# Fitting a nanobody to the loops of a pilus assembly protein

This site on a Burkholderiales pilus assembly protein posed a problem of mixed chemistry. Aromatic and aliphatic side chains lay among carboxylates and arginines, many on loops, so a binder had to cover the greasy surface without stranding the charges beside it.

Target sequence: MLALISLTAMAVMRAAQGVDSVASGMRIQLQAQQAAELALRWCERQLLQPNPAVTVHEPPDTGAIWERFDAWSGSMVLAATVPVELLSGAALPAYLPQCLAERRVLPGGGEVVDVTARGFSQNYQPDGLGRTRLGAAAWSQSTVLLAPIEP

Starting nanobody: QVQLVESGGGLVQAGGSLRLACIASGRTFSRYTMAWFRQAPGKEREFVAAIGSLFGSTYYGESVKGRFTISRDNAKNTVYLQMNRLKPEDTAVYFCAAARPISEYLDDPEEYDFWGQGTQVTVSS

The predicted pose of the binder on its target:
Amino acid sequence: MLALISLTAMAVMRAAQGVDSVASGMRIQLQAQQAAELALRWCERQLLQPNPAVTVHEPPDTGAIWERFDAWSGSMVLAATVPVELLSGAALPAYLPQCLAERRVLPGGGEVVDVTARGFSQNYQPDGLGRTRLGAAAWSQSTVLLAPIEP
Amino acid sequence: QVQLVESGGGLVQAGGSLRLACIASGRTFSRYTMAWFRQAPGKEREFVAAIGSLFGSTYYGESVKGRFTISRDNAKNTVYLQMNRLKPEDTAVYFCAAARPISEYLDDPEEYDFWGQGTQVTVSS
């Protein structure tokens, strides 16, 4: 039996709101959160595949990879993007959701995989320094324990 | 804790060059996005440059792009700012900073948890 124990951490939302009502701002934030959740679940499913599209990375030092700005943004990134074919909608977002999987060793010697995802509203526009100029971005994270199932 | 100490400031003529260094003491320098900010008298702290911790990707404020170069040496726990073609408007106290985890706005001082005490750079005309 493969047991996937997932603990979803609090999402961090960063948004720039226009002149619209509070209800419009809530819709933009929900779009970003839903995109982050889609990426998170896609990555978790990839970890169960025999030939996954997502690499489980090893942190290069004591700091986690997901905490680092240039894992997600810039000329070189480590995060994977969700395939466009999984975005079954009338309009594609300008920025595709991302995710990153990395291994973490627990104090007792056990291993888990931390999966971190970032999603965007459809109108998301960052500047060159990461500031959200329009729309919203959201984060979601889970920690998973994978055990192989063999007949 | 991380302590940051800047050095290399001083007086220089317009058009000259200066190299700042910021030495970190304490744990895990290599995990931090590092940045330089500056503050002239009566003005708000201004973003100068940042350098990522994974690939060493570099980012610059518009007023210094093409003139300043940020670099880091993780073996020496040091970040550098090479300042070329200095102008009188570059006169300021320059601060080294280290970002908190999951930093999204490189130019926002609130994204940085640790700060040096600053080093004065004065550019004479």
């Amino acid at each position: 039996m493969l047991a996937l124990i997932s603990l979803t951490a609090m999402a961090v939302m960063r948004a720039a709101q226009g002149v619209d009502s509070v209800a419009s701002g809530m819709r933009i934030q929900l779009q970003a959160q839903q995109a982050a959740e889609l990426a998170l679940r896609w990555c978790e499913r990839q970890l169960l595949q025999p030939n996954p599209a997502v690499t489980v990375h090893e942190p290069p030092d004591t700091g986690a990879i997901w905490e680092r700005f240039d894992a997600w943004s810039g000329s070189m990134v480590l995060a994977a993007t969700v395939p466009v074919e999984l975005l079954s909608g009338a309009a594609l977002p300008a920025y595709l959701p991302q995710c990153l999987a990395e291994r973490r060793v627990l104090p007792g010697g056990g291993e888990v995989v931390d999966v971190t995802a970032r999603g965007f509203s459809q109108n998301y526009q960052p500047d060159g320094l990461g500031r959200t100029r329009l729309g919203a971005a959201a984060w979601s994270q889970s920690t998973v324990l994978l055990a192989p199932i063999e007949p | 804790q991380v302590q940051l100490v800047e050095s290399g400031g001083g007086l220089v003529q317009a058009g000259g060059s200066l190299r700042l260094a910021c030495i970190a003491s304490g744990r895990t320098f290599s995990r931090y996005t590092m940045a330089w900010f500056r503050q002239a008298p009566g003005k708000e702290r201004e973003f100068v440059a940042a350098i990522g911790s994974l690939f060493g990707s570099t980012y610059y404020g518009e007023s210094v792009k093409g003139r300043f170069t940020i670099s880091r040496d993780n073996a020496k726990n040091t970040v550098y700012l090479q300042m070329n073609r200095l102008k009188p408007e570059d006169t300021a106290v320059y601060f080294c900073a280290a970002a908190r985890p999951i930093s999204e706005y490189l130019d926002d001082p609130e994204e940085y948890d640790f700060w040096g005490q600053g080093t004065q750079v004065t550019v004479s005309s």

Every structure and every effect on binding here was computed, not measured. Each trial mutated the best design so far, called the parent. Numbering is sequential along each chain and follows no antibody scheme.

## Trial 1: S53D + F55R + P101L

In CDR2, S53 grazed target R68 and D70, while F55 lay against target D70, M76, V77 and L78. In CDR3, P101 rested on target E67. The mutations were predicted to diminish binding sharply, and no reliable pose emerged. Arginine may have suited the hydrophobic patch poorly, though the three effects could not be separated.

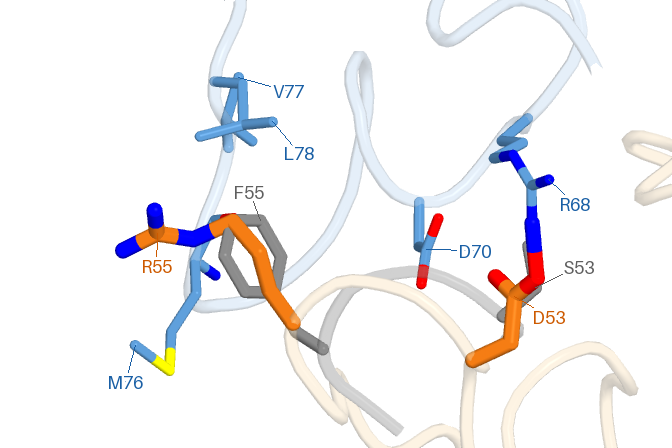
F55R and S53D near target R68, D70, M76, V77 and L78, with old side chains gray, new ones orange and target residues blue. Here and below, any dashes link polar atoms that lie close in one sampled model; the text follows the consensus of the predictions, so the two can differ.

## Trial 2: S53I + I102G + L106F

S53 sat at the fringe of the interface. In CDR3, I102 touched target W66 and W139, and L106 touched target F69. This variant came out far behind in the prediction, with no dependable placement. Glycine at 102 probably sacrificed packing and loosened the loop, but either companion mutation could have contributed.

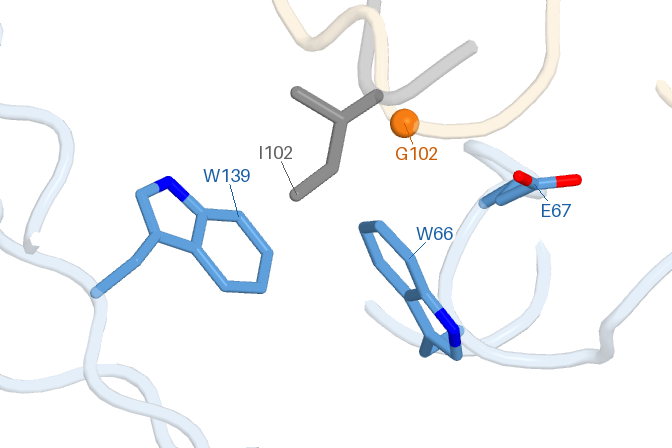
I102G, overlaid on the parent's pose, with target W66, E67 and W139.

## Trial 3: P101Y

The parent's P101 contacted only target E67. With tyrosine there, the modelled interaction got stronger, and this design became the parent. Y101 reached target W66 as well as E67, so aromatic packing may have helped. Its surroundings also shifted: binder I102 left target W66 and W139 for F69, and binder Y59 gained a hydrogen bond to the backbone of target S73.

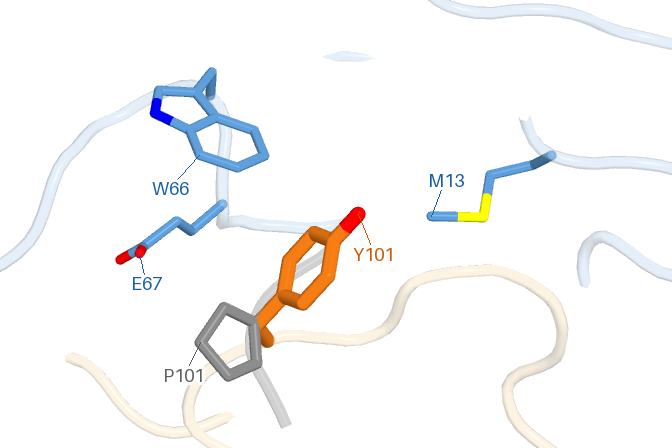
P101Y beside target M13, W66 and E67.

## Trial 4: R31V

R31, in CDR1, hydrogen-bonded to target T62 and leaned on G63. Valine was predicted to destabilize the complex. It kept the G63 contact but could not supply the hydrogen bond, a loss that new contacts elsewhere, with target R68 and T132, apparently did not repay.

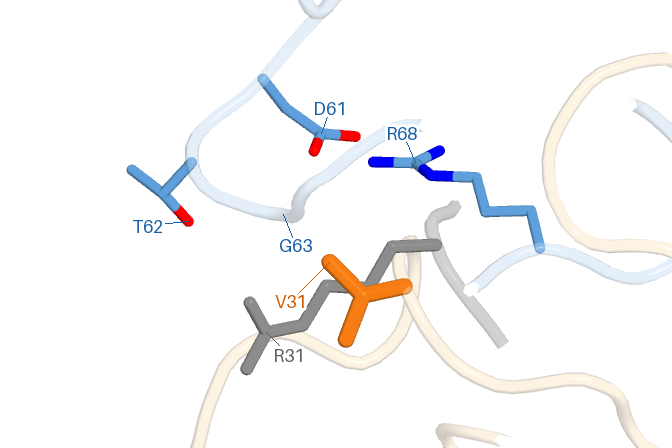
R31V with target D61, T62, G63 and R68.

## Trial 5: R31A

The same arginine, lying against target T62 and G63, was changed to alanine. The modelled interaction became much weaker. A31 touched only T62, with no hydrogen bond. Taken with valine, this suggested that both reach and polarity counted here.

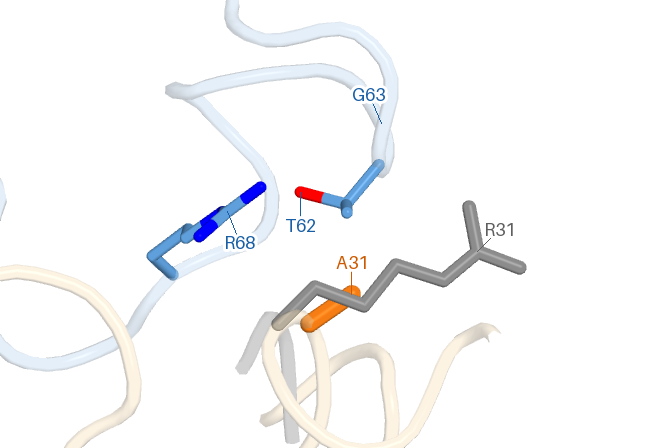
R31A with target T62, G63 and R68.

## Trial 6: Y101L

Y101 lay against target W66 and E67. Leucine was predicted to diminish binding greatly. It touched the same residues, so local contacts did not explain the drop. Elsewhere, binder R31 traded its bond to target T62 for a salt bridge with E67, and some packing on target D70 and G130 disappeared, hinting at a wider shift in fit.

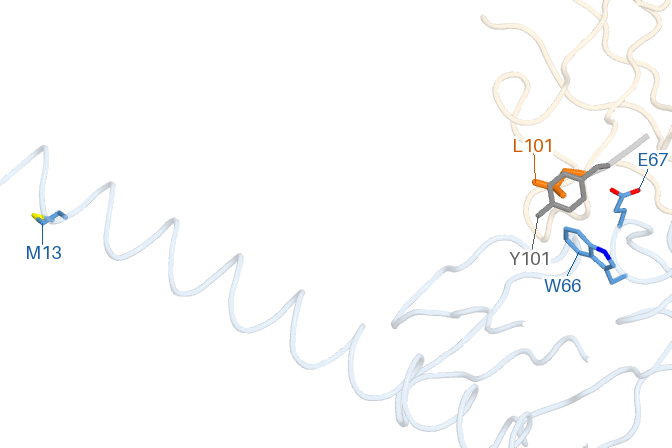
Y101L beside target M13, W66 and E67.

## Trial 7: S30T + Y59S + E104L

S30 in CDR1 skimmed target D61 and R68, Y59 in CDR2 engaged target F69 and S73, and E104 in CDR3 touched target M13. The combination fell far behind in the prediction and could not be placed with confidence. Losing the ring at 59 or the charge at 104 may have been responsible.

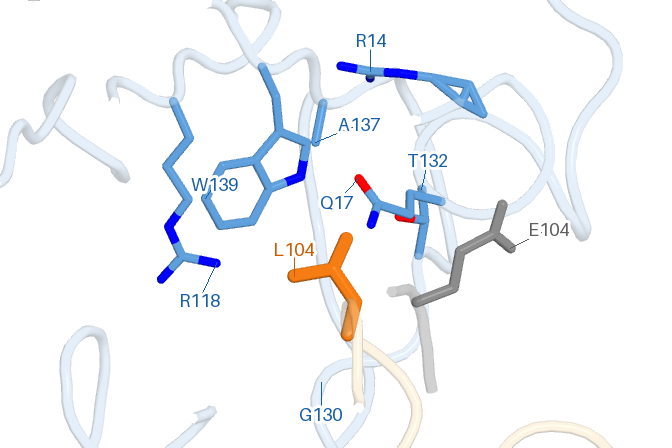
E104L amid target residues including R14, R118 and W139.

## Trial 8: L54Y + Y101R + D107T

L54 in CDR2 nestled among target R68, D70, A71 and L78, and Y101 met target W66 and E67. D107 in CDR3 paired with target R131, close to the like charge of D127. Together the mutations were predicted to destabilize the complex severely, leaving the pose uncertain. Crowding at 54 and a lost salt bridge were plausible causes.

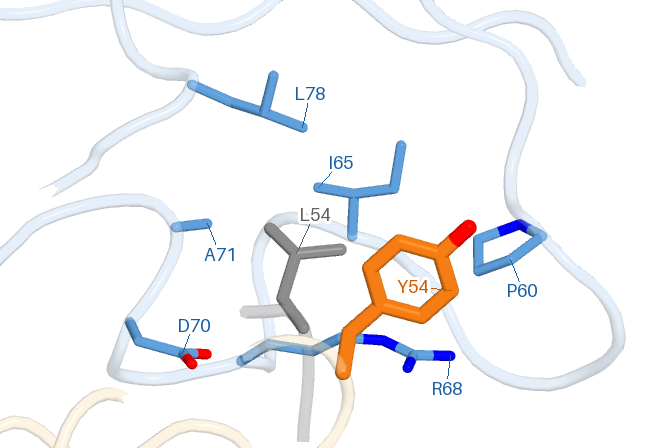
L54Y, superposed on the parent's pose, with target residues including R68, D70, A71 and L78.

## Trial 9: R31Y + G52F + F55W

R31 contacted target T62 and G63, G52 in CDR2 brushed target D70, and F55 covered target D70 and M76 through L78. The modelled interaction got far weaker, with no convincing arrangement of the chains. Three large rings may have been more than these loops could accommodate.

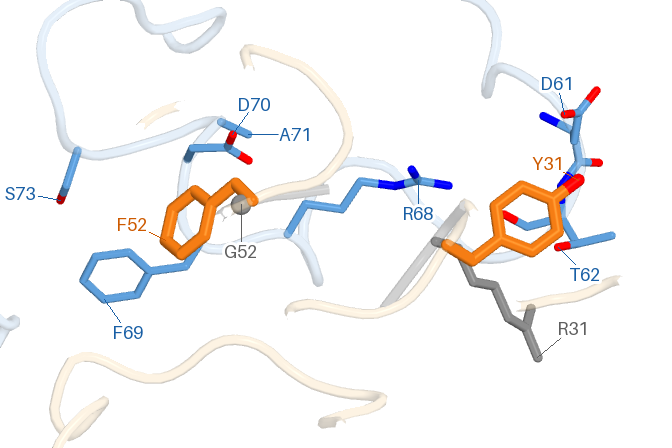
R31Y and G52F, laid onto the parent's pose, near target residues including T62, R68, F69 and D70.

## Trial 10: F55M + Y59F + Y101V

F55 covered the target's M76 to L78 patch, Y59 met target F69 and S73, and Y101 met target W66 and E67. The variant came out behind in the prediction. M55 lost target V77 and L78, F59 gave up the S73 bond but reached target L129, and V101 scarcely met E67. Binder L106 also lost its backbone bond to L129. The cost was probably shared among these changes.

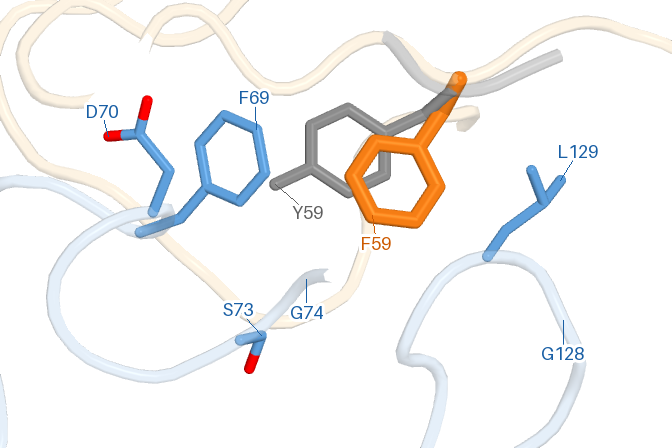
Y59F with target residues including F69, S73 and L129.

## Trial 11: F55Y + Y101P + I102M

F55 lay on target D70 and M76 through L78, Y101 on target W66 and E67, and I102 on target F69. This set, which restored the original proline, was predicted to boost binding and became the parent.

Y55 kept the phenylalanine's contacts, while P101 touched only E67. M102 settled against target W66 and W139 and made a backbone hydrogen bond with E67. Binder R31 swapped its T62 hydrogen bond for a salt bridge to target E67, and binder S53 gained a backbone bond to target D70. Flexible methionine may have fitted the tryptophans well, but no variant isolated its contribution.

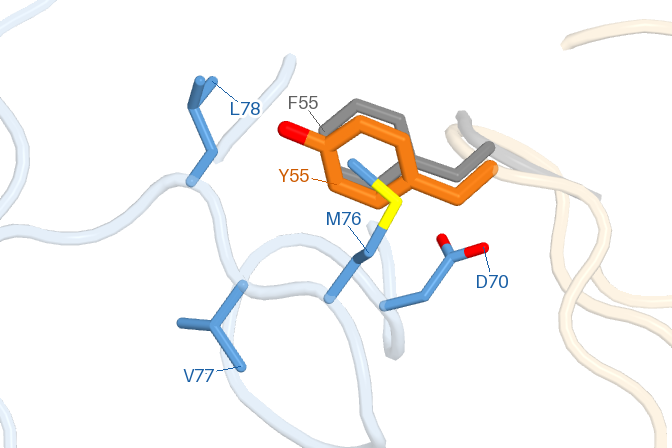
F55Y against target D70, M76, V77 and L78.

## Trial 12: G52L

G52 made only glancing contact with target D70. Leucine was predicted to destabilize the complex greatly, and no trustworthy pose remained. Glycine likely provided the clearance or backbone geometry that let CDR2 wrap around D70.

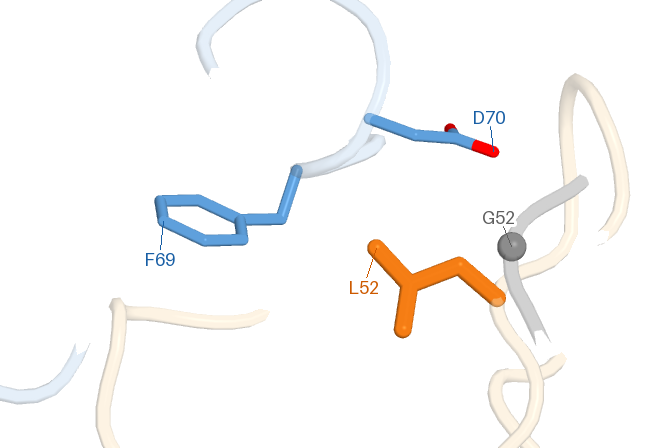
G52L next to target F69 and D70.

## Trial 13: R31S + L54P + M102F

R31 formed a salt bridge with target E67, L54 made a backbone bond to target D70 and touched A71 and L78, and M102 met target W66 and W139. The modelled interaction weakened drastically, and the binding mode was unresolved. Serine could not keep the salt bridge, and proline may have distorted CDR2, so phenylalanine could not be judged separately.

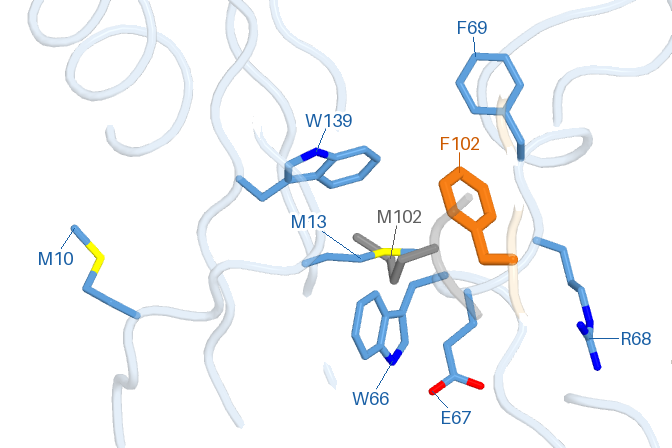
M102F among target residues including W66, E67, F69 and W139.

## Trial 14: S53W + E104V + Y105D

S53 made a backbone bond to target D70. E104 formed salt bridges with target R14 and R118 and hydrogen-bonded to W139, while its neighbour Y105 lay on target R14, G130 and R131. The prediction put this variant far behind, without a credible pose. Removing both the glutamate and the ring probably undermined CDR3's hold on the arginines, and tryptophan may have crowded CDR2.

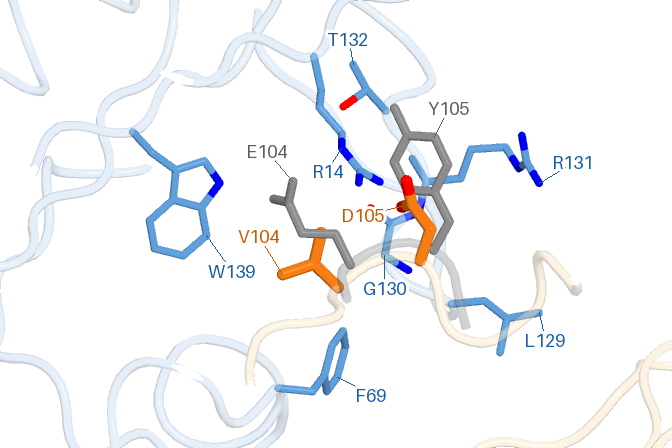
E104V and Y105D, overlaid on the parent's pose, with target residues including R14, G130, R131 and W139.

## Trial 15: Y55E

Y55 spanned target D70, M76, V77 and L78. Glutamate was predicted to diminish binding steeply, and the complex could not be modelled confidently. The likely reason was that it put a carboxylate beside acidic D70 while withdrawing a ring from hydrophobic surface.

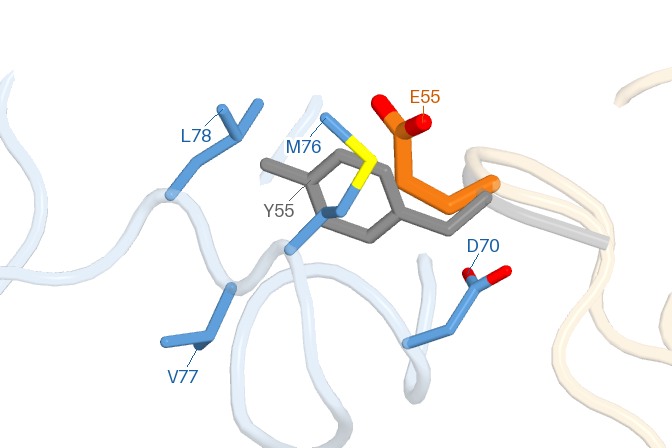
Y55E against target D70, M76, V77 and L78.

## The final design: F55Y + I102M

The best design came from trial 11 and, with proline back at 101, differed from the start only by F55Y + I102M. It came out far ahead of the starting nanobody in the prediction, although confidence in its interface was moderate.

Final sequence: QVQLVESGGGLVQAGGSLRLACIASGRTFSRYTMAWFRQAPGKEREFVAAIGSLYGSTYYGESVKGRFTISRDNAKNTVYLQMNRLKPEDTAVYFCAAARPMSEYLDDPEEYDFWGQGTQVTVSS

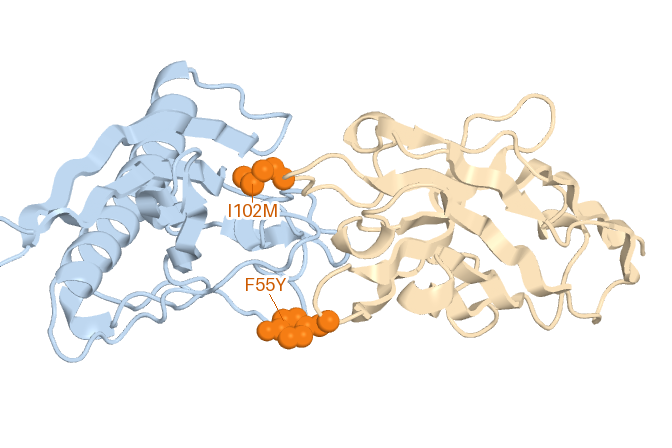
The final complex, with the target pale blue, the nanobody pale orange and the side chains changed by F55Y + I102M as orange spheres.

## What this target wants from a binder

The predictions favored a CDR2 that held target D70 through backbone hydrogen bonds from positions 53 to 56, with glycine at 52, leucine at 54 and phenylalanine or tyrosine at 55 over target M76 to L78. Binder Y59 covered target F69, and arginine was preferred at 31, within reach of target T62 and E67.

In CDR3, the favored design placed methionine at 102 against the target's tryptophans, beside proline at 101, although tyrosine had done better at 101 in the starting background. Acidic E104, D107, D108 and E111 paired with target arginines, while binder Y105 and L106 covered the target's L129 to R131 loop. Many of these positions were changed only in combination or not at all, so their individual importance remained uncertain.

The clearest things to avoid, according to the single-mutation predictions, were bulk at 52, a negative charge at 55, short nonpolar side chains at 31 and leucine at 101.